Interviewer: The target is a universal stress protein family member from Klebsormidium nitens: MADAGISAHKEQEPEAAKSPPVQTPEQPHPASGQRFLCAIDGSEGSKAAFKFLLEKMVVAERGDSIVLFEACKQLSREPMEPESRFYPDLIFINDLQRKMVQEEEERRSRQQLQKLGELASAINVPCEVVVATGDPREVIPKFISEHPVEIVAVGSRGLGPMQRLFLGSVSSHLVHHLSVPVLVVSPPRAKP

The starting binder is a nanobody: QVQLQESGGGLVMTGGSLRLSCAVSGRIFDTTIYAWFRQAPGKEREFVSGMLSDDDFSYSADSVKDRFTISRDKTKNTVYLQMNSLKPEDTAVYYCAAGDISERGPRNILKSMQYWGQGTQVTVSS

Modelled complex:
């Protein structure tokens, strides 16, 4: 039963199995820039996350870029709770009206993200604006699975009493379920 | 037609402060971005600080971010640049600019500026 010796060699696998091919390509290294995703929802926390990326994380000379991402809620004809950011009290007569307001929600969200991206262009960091309809806990991981990023930045929820911090449901979900680093940024506290 | 007029420039000693003002007149939209640029002799115009017209979000160039603050008084329709801890390398003509966002997405803030003031000279002496 010397086969046990062969299987025991699995932990002693020679380095040759990890070696690159003998003919190493002479091609230049791939671009080294990092691609960040910043989740924006109009909150102070999400804007603080974006500002933190601009000030502390991205390096234009390295070829870094940012995806500004907003998830818009899917509007229902008869919602049990407000779903629209810009038209929270509407009840829709028909599906056509609902679809028209849904498109306007997405347009206004894109416009807000574009304003943020224009300011970021001052440091020569490309910004891509993405608006997706759906639950951010679903659409953000789906986007990342199709468009890899190195780091996701999100805002935290608003703070309760000074000695306690709460993560919002989105930031908590992303921290527990994403396979990439998640940076959670709180807005600066106003000093007295 | 948007018109911009800067004021508040002048001569100041190293370590001093100045506040530049930019009076804004004409039609203003909630998509407007305001910015300050500067141009030293023999150099290209460079971004200093910018802000959104309908939000308190602002961003400043690394070289000035701890010393300069952009702000806006909506009631006076005036944009400000508070300049503290001034250095000789801050000597330049300072320009107020305004522009609206492009529907094609973020591009280059300088190219997005559609309206420019005539500039105000800031000179920082030793």
């Amino acid at each position: 039963m010397a086969d046990a010796g062969i299987s025991a060699h699995k932990e002693q696998e020679p380095e040759a199995a990890k070696s690159p091919p003998v003919q190493t390509p002479e091609q230049p290294h791939p671009a080294s820039g990092q691609r960040f995703l910043c989740a924006i929802d109009g909150s102070e926390g999400s804007k603080a996350a974006f500002k933190f990326l601009l000030e502390k994380m991205v390096v234009a000379e390295r070829g870094d870029s940012i995806v500004l991402f907003e998830a818009c809620k899917q509007l229902s004809r008869e919602p049990m709770e407000p779903e629209s950011r810009f038209y929270p009290d509407l009840i829709f007569i028909n599906d056509l009206q609902r679809k028209m307001v849904q498109e306007e929600e997405e347009r206004r969200s894109r416009q807000q993200l574009q304003k943020l991206g224009e300011l970021a262009s001052a440091i020569n960091v490309p910004c891509e604006v993405v608006v997706a309809t759906g639950d951010p806990r679903e659409v953000i991981p789906k986007f990342i699975s199709e468009h890899p990023v190195e780091i996701v930045a999100v805002g935290s929820r608003g703070l309760g009493p000074m000695q306690r911090l709460f993560l919002g449901s989105v930031s908590s979900h992303l921290v527990h379920h994403l396979s990439v680093p998640v940076l959670v940024v709180s807005p600066p506290r106003a000093k007295p | 037609q948007v018109q911009l007029q800067e004021s508040g420039g002048g001569l100041v000693m190293t370590g001093g402060s100045l506040r530049l003002s930019c009076a804004v007149s004409g039609r203003i939209f909630d998509t407007t971005i305001y910015a300050w640029f500067r141009q030293a002799p023999g150099k290209e115009r460079e971004f200093v600080s910018g802000m959104l017209s309908d939000d308190d979000f602002s961003y400043s160039a690394d070289s000035v971010k701890d010393r300069f603050t952009i702000s806006r008084d909506k009631t006076k329709n005036t944009v400000y640049l508070q300049m503290n801890s001034l250095k000789p390398e801050d000597t330049a003509v300072y320009y107020c600019a305004a522009g609206d966002i492009s529907e094609r997405g973020p591009r280059n803030i300088l190219k997005s500026m559609q309206y420019w003031g005539q500039g105000t000279q800031v000179t920082v002496s030793s």

Where do they meet?

Designer: Mainly on two helical stretches of the target, Lys47 to Lys56 and Gln111 to Ile123. The nanobody's CDR2 loop reaches both, while CDR1 and CDR3 lie against the second. Numbering is sequential along each chain, not an antibody scheme. Every structure and outcome here is computed, with no measured affinity behind it.

Interviewer: Binder Pro106, in CDR3, rests against target Gln114, Gly117 and Val129. What does Pro106Ser do?

Designer: Predicted affinity falls sharply from the starting design, which remains the incumbent, our best so far. No reliable pose emerges. Serine probably lacks the ring's nonpolar surface and rigidity.

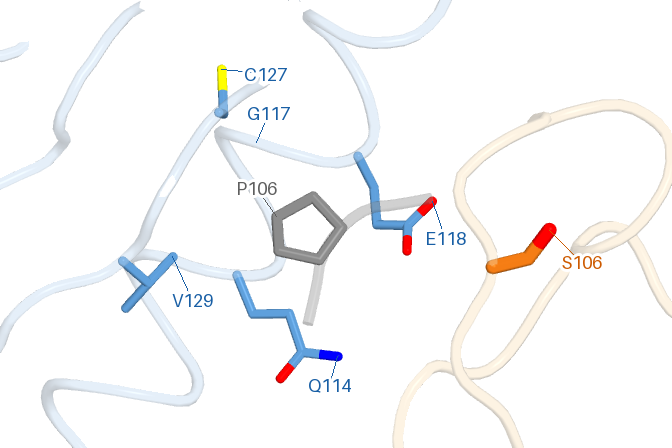
Pro106Ser overlaid on the earlier pose, with the old side chain gray, the new one orange, and target residues including Gln114, Gly117 and Val129 blue. These views use one predicted model apiece and draw its polar contacts as dashes; the discussion ignores those that don't recur across predictions.

Interviewer: And Ile33Gln, where CDR1 leans on target Glu118?

Designer: The mutant is a much poorer predicted binder, with no trustworthy placement. A polar amide may be a bad substitute for compact hydrocarbon here.

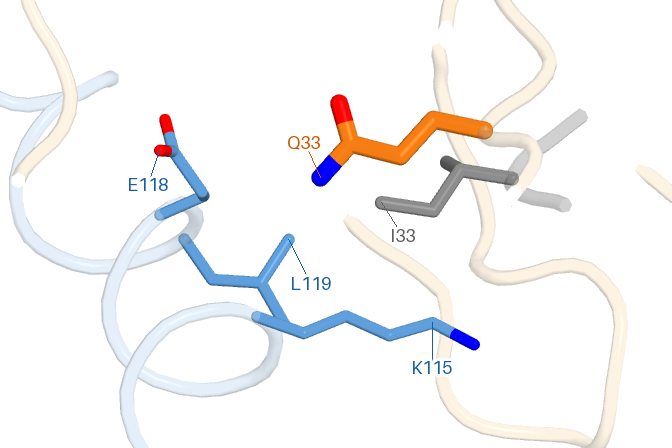
Ile33Gln beside target Lys115, Glu118 and Leu119.

Interviewer: Tyr59Ser removes a CDR2 ring that touches target Leu54 and Ile123. What follows?

Designer: It underperforms badly in silico, and its pose is uncertain. Serine is presumably too small to cover that hydrophobic pair.

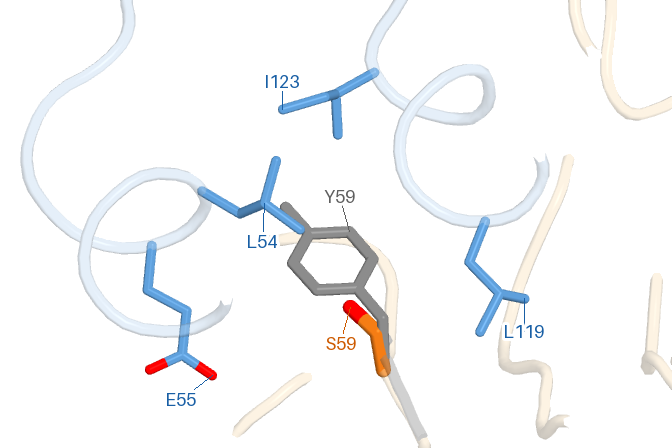
Tyr59Ser on the earlier pose, near target Leu54 and Ile123.

Interviewer: Ser102 in CDR3 only grazes target Gln114. How does Ser102Trp fare?

Designer: It comes out far behind in the prediction, with no dependable complex. The bulky indole may crowd the interface or distort the loop.

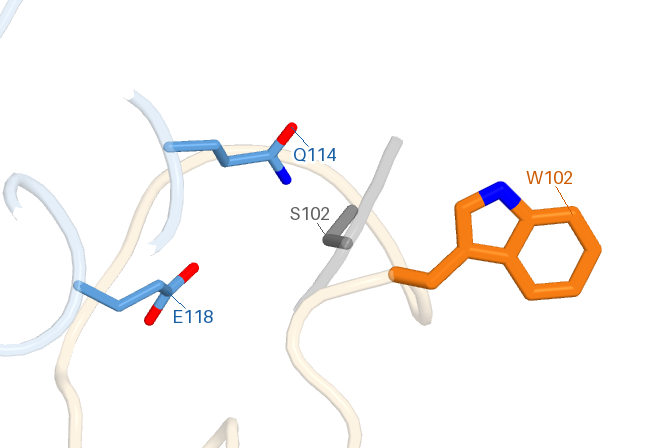
Ser102Trp on the earlier pose, near target Gln114 and Glu118.

Interviewer: What about Met51Asn, at a CDR2 position that just brushes target Leu119?

Designer: That swap is predicted to be strongly deleterious and leaves the docking unresolved. So faint a contact explains little; perhaps methionine supports the nanobody's own structure.

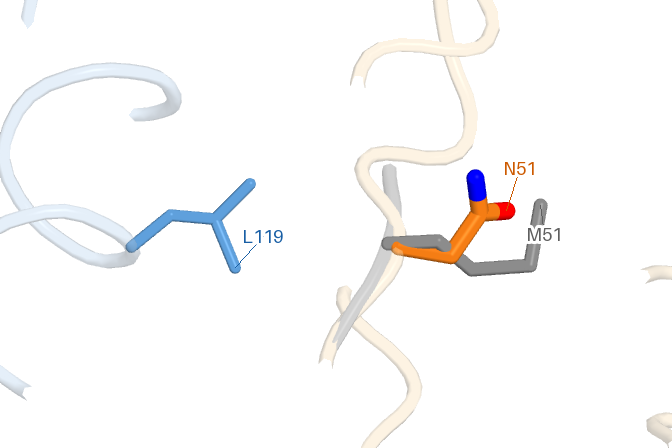
Met51Asn on the earlier pose, near target Leu119.

Interviewer: Ser112 in CDR3 sits against target Glu118 and hydrogen-bonds to it. What happens with Ser112Met?

Designer: Predicted affinity falls steeply, and no convincing pose appears. Methionine's side chain cannot donate that hydrogen bond, a likely cause.

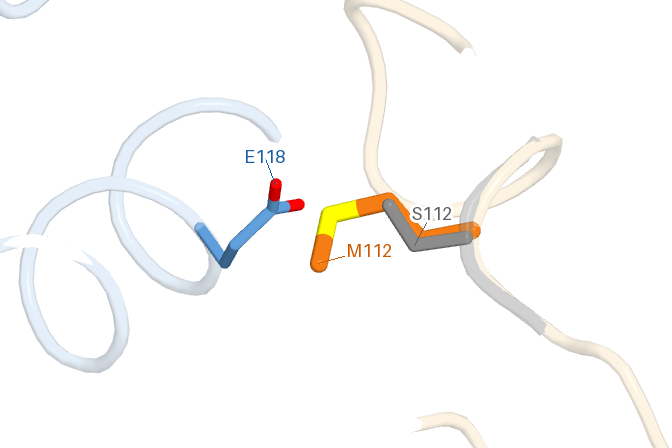
Ser112Met on the earlier pose, near target Glu118.

Interviewer: Ile109 in CDR3 contacts target Leu119 and Ala122, with a backbone hydrogen bond to Ser121. What about Ile109Leu?

Designer: It comes out ahead in the prediction and becomes the incumbent. Leucine retains the Ser121 bond and lies against target Glu118 and Ala122, while binder Ile33 picks up target Leu119. Moving the side chain's branch seems to let these neighbors fit together better.

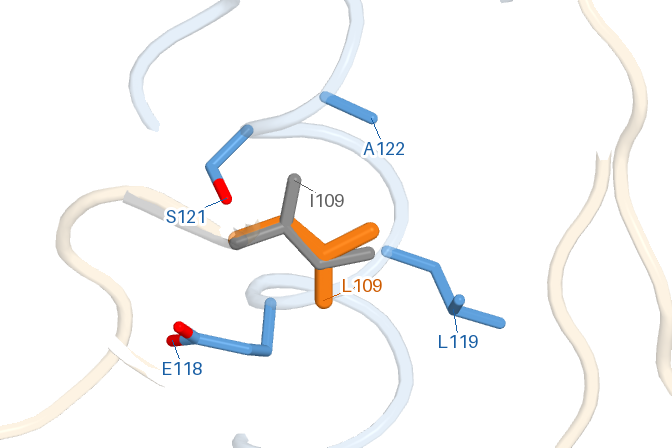
Ile109Leu among target Glu118, Leu119, Ser121 and Ala122.

Interviewer: Binder Ser112 still hydrogen-bonds to target Glu118. How does Ser112Asn compare?

Designer: It is predicted to be neutral, so serine stays. Asparagine preserves the bond, though binder Arg107 loses its backbone bond to that glutamate. Set beside methionine, this suggests the position needs a small hydrogen-bond donor.

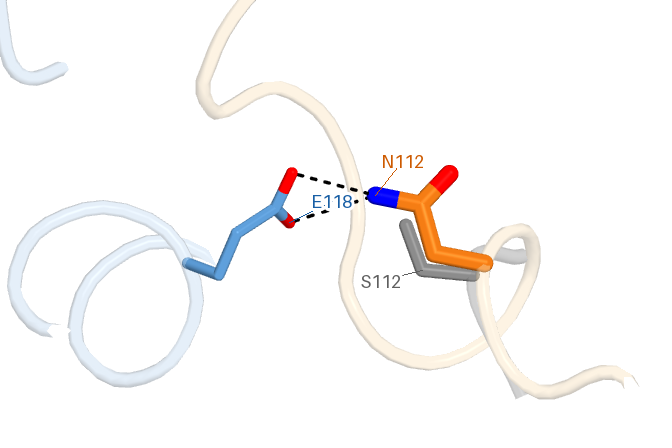
Ser112Asn beside target Glu118.

Interviewer: Binder Ile33 now touches target Glu118 and Leu119. What does Ile33Thr give?

Designer: A far poorer predicted binder, which cannot be placed with confidence. Threonine branches like isoleucine but is smaller and polar, so branching alone appears insufficient.

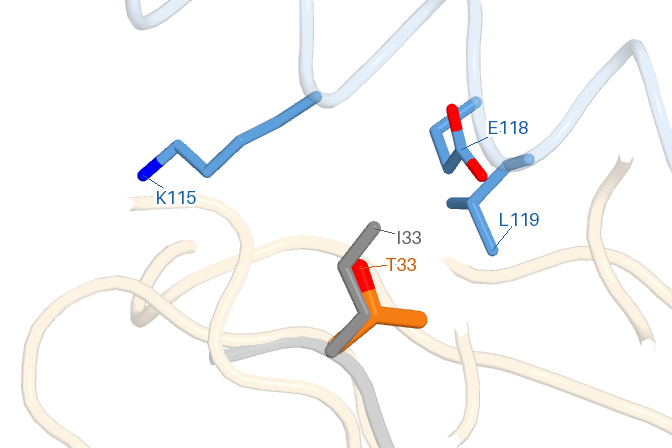
Ile33Thr on the earlier pose, near target Lys115, Glu118 and Leu119.

Interviewer: And Leu109Tyr, replacing the leucine that meets target Glu118, Ser121 and Ala122?

Designer: It underperforms the incumbent in silico. The pose shifts, with tyrosine touching and hydrogen-bonding to target Glu26. Binder Phe47, Phe57 and Tyr59 gain contacts, but binder Asp30 and Ile101 lose theirs with target Lys115. The ring is probably too large for the original spot.

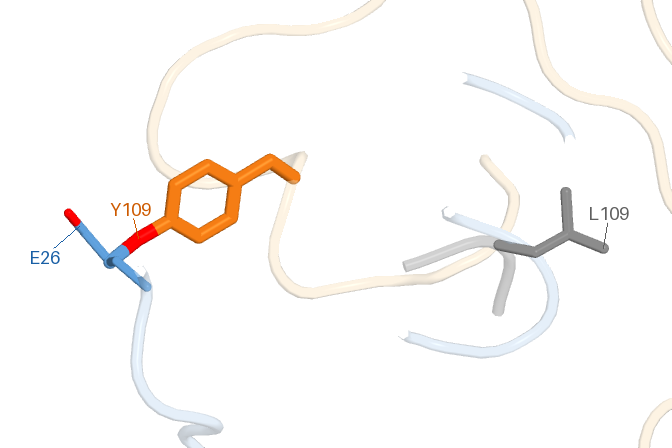
Leu109Tyr near target Glu26, with the old binder overlaid on the new pose.

Interviewer: Arg107 in CDR3 makes a backbone hydrogen bond to target Glu118. What comes of Arg107Trp?

Designer: A large fall in predicted affinity, and no credible pose. A backbone bond need not depend on the side chain, so the contacts don't explain this; tryptophan might reshape the loop.

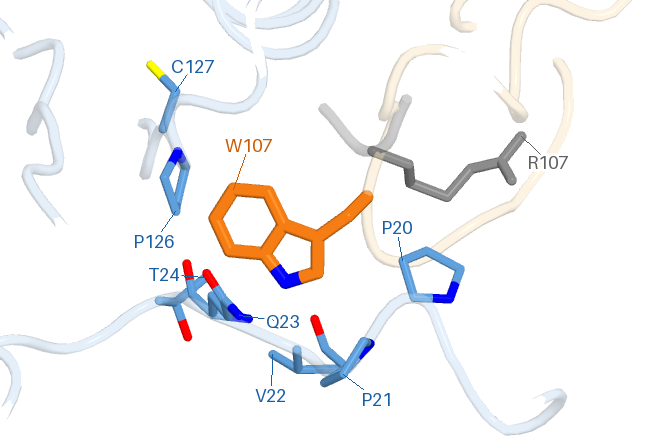
Arg107Trp with target Pro20 to Thr24, Pro126 and Cys127.

Interviewer: Leu52 in CDR2 nestles against target Lys115 and Leu119. How does Leu52Pro do?

Designer: This mutant outperforms the incumbent in silico and replaces it, carrying Ile109Leu along. Proline keeps both contacts. Binder Ser112 regains packing against target Glu118, while binder Asp55 loses packing against target Lys47 but keeps their salt bridge. The ring may steady CDR2 in a suitable shape.

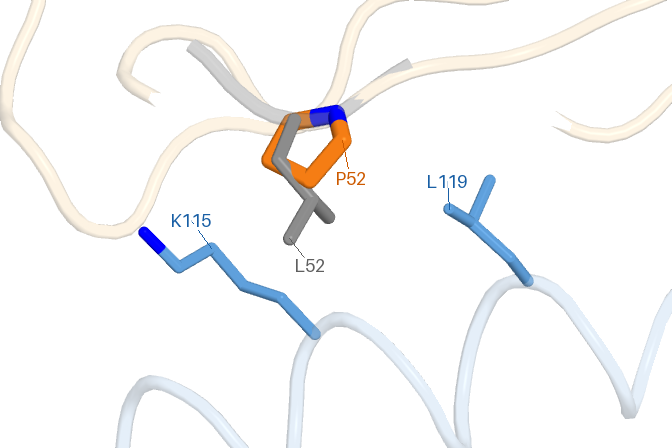
Leu52Pro near target Lys115 and Leu119, with the old binder overlaid on the new pose.

Interviewer: Gly105 in CDR3 skims target Gln114 and Glu118. What about Gly105Val?

Designer: It comes out well behind in the prediction. Valine only just reaches target Cys127, and binder Pro106 gains contact with target Glu118. Neither accounts for the drop; the loop may need backbone angles that favor glycine.

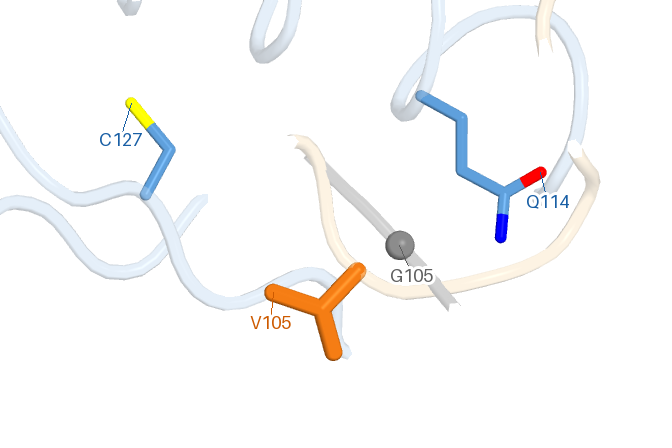
Gly105Val beside target Gln114 and Cys127.

Interviewer: Ser58 in CDR2 has a backbone hydrogen bond to target Lys51. What is the effect of Ser58Thr?

Designer: Predicted affinity is about level, and the incumbent stands. Threonine keeps that bond and adds another to the same lysine, which perhaps merely replaces a bond to water.

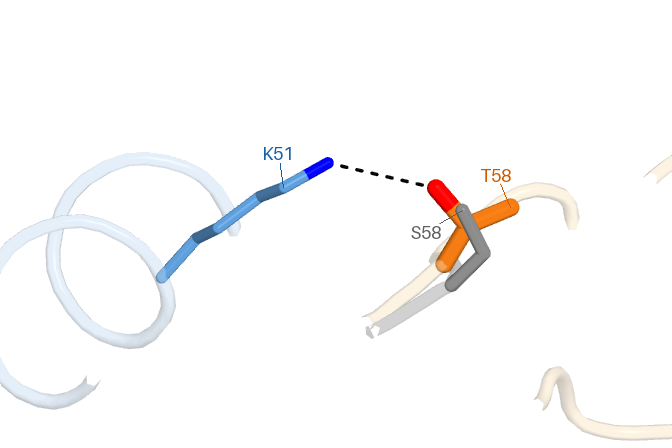
Ser58Thr beside target Lys51.

Interviewer: Binder Pro106 now covers target Gln114, Gly117, Cys127 and Val129. How does Pro106Met fare?

Designer: It is a poorer predicted binder. Methionine leaves that patch for target Glu118, and binder Arg107 and Asn108 lose their backbone bonds to the glutamate. Given the serine result too, proline's shape probably matters beyond its hydrophobicity.

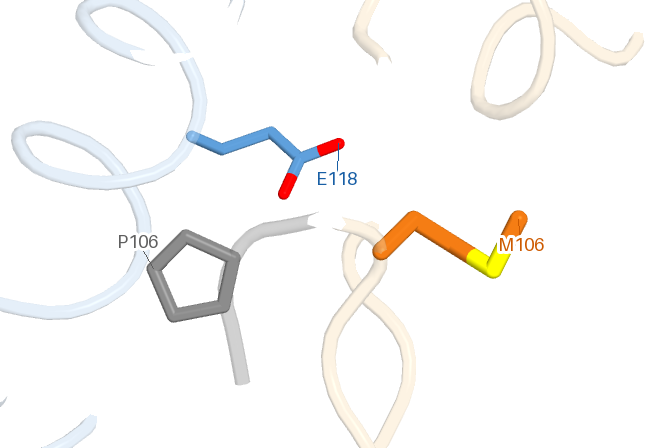
Pro106Met near target Glu118, with the old binder overlaid on the new pose.

Interviewer: And Pro52Ala, where the binder's proline meets target Lys115 and Leu119?

Designer: The swap is predicted to be highly deleterious. Alanine reaches only Lys115, and binder Asn108 loses its backbone bond to target Glu118. Leucine and proline both reach Leu119, suggesting that this hydrophobic contact matters.

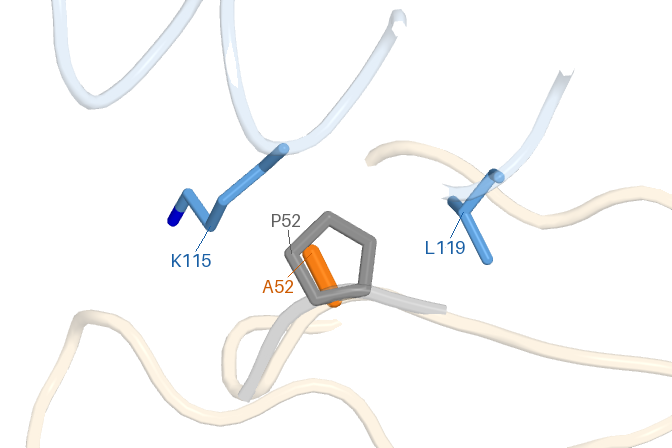
Pro52Ala beside target Lys115 and Leu119.

Interviewer: The incumbent's Ile33 lies against target Lys115, Glu118 and Leu119. What does Ile33Pro do?

Designer: It underperforms severely in silico, without a reliable pose. Proline is nonpolar but shorter, and may strain the backbone. Like glutamine and threonine, it apparently cannot reproduce isoleucine's fit.

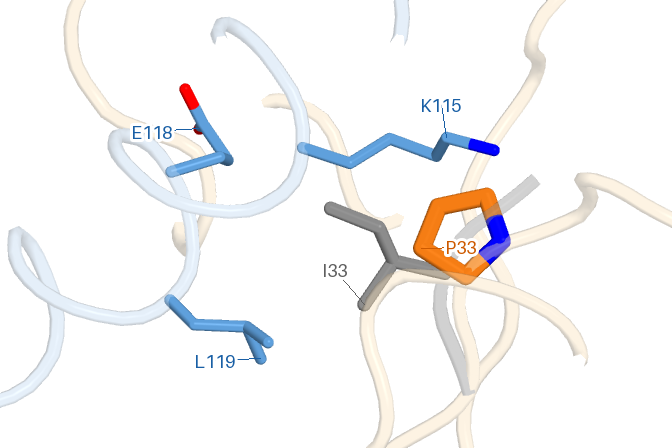
Ile33Pro on the earlier pose, near target Lys115, Glu118 and Leu119.

Interviewer: Which design is best overall?

Designer: The one carrying Leu52Pro/Ile109Leu, which comes out far ahead of the start in the prediction: QVQLQESGGGLVMTGGSLRLSCAVSGRIFDTTIYAWFRQAPGKEREFVSGMPSDDDFSYSADSVKDRFTISRDKTKNTVYLQMNSLKPEDTAVYYCAAGDISERGPRNLLKSMQYWGQGTQVTVSS

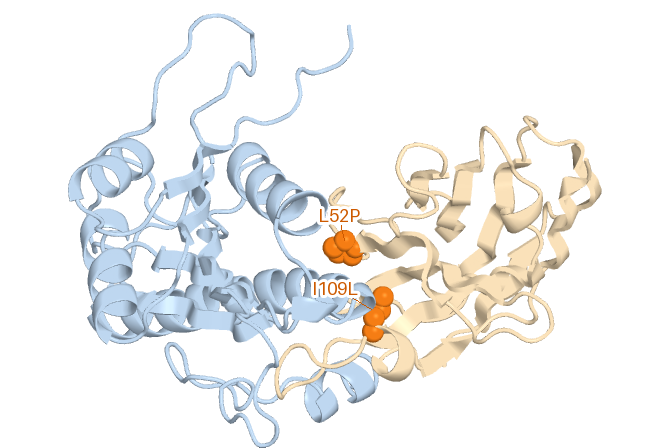
The final complex, target pale blue and binder pale orange, with the Leu52Pro/Ile109Leu side chains as orange spheres.

Interviewer: So what does this target want from a binder?

Designer: The predictions favor closely fitted nonpolar side chains around target Lys115, Glu118, Leu119 and Ala122, supplied by binder Ile33, Pro52 and Leu109. They also favor binder Pro106 against target Gly117 and Val129, and the large ring of binder Tyr59 over target Leu54 and Ile123.

Target Glu118 is the modelled polar anchor, bonded by the CDR3 backbone and by a small donor, serine or asparagine, at binder position 112. Binder Phe57 bridges both helical stretches, and binder Asp54 and Asp55 pair with target Lys115 and Lys47, though no swap tests those roles.

On the binder, the predictions argue against polar residues or proline at 33, shrinking 52 to alanine or 59 to serine, replacing Pro106, and bulky aromatics at 102, 107 or 109. They also favor keeping Met51 and Gly105, which hardly touch the target but may hold the loops in shape.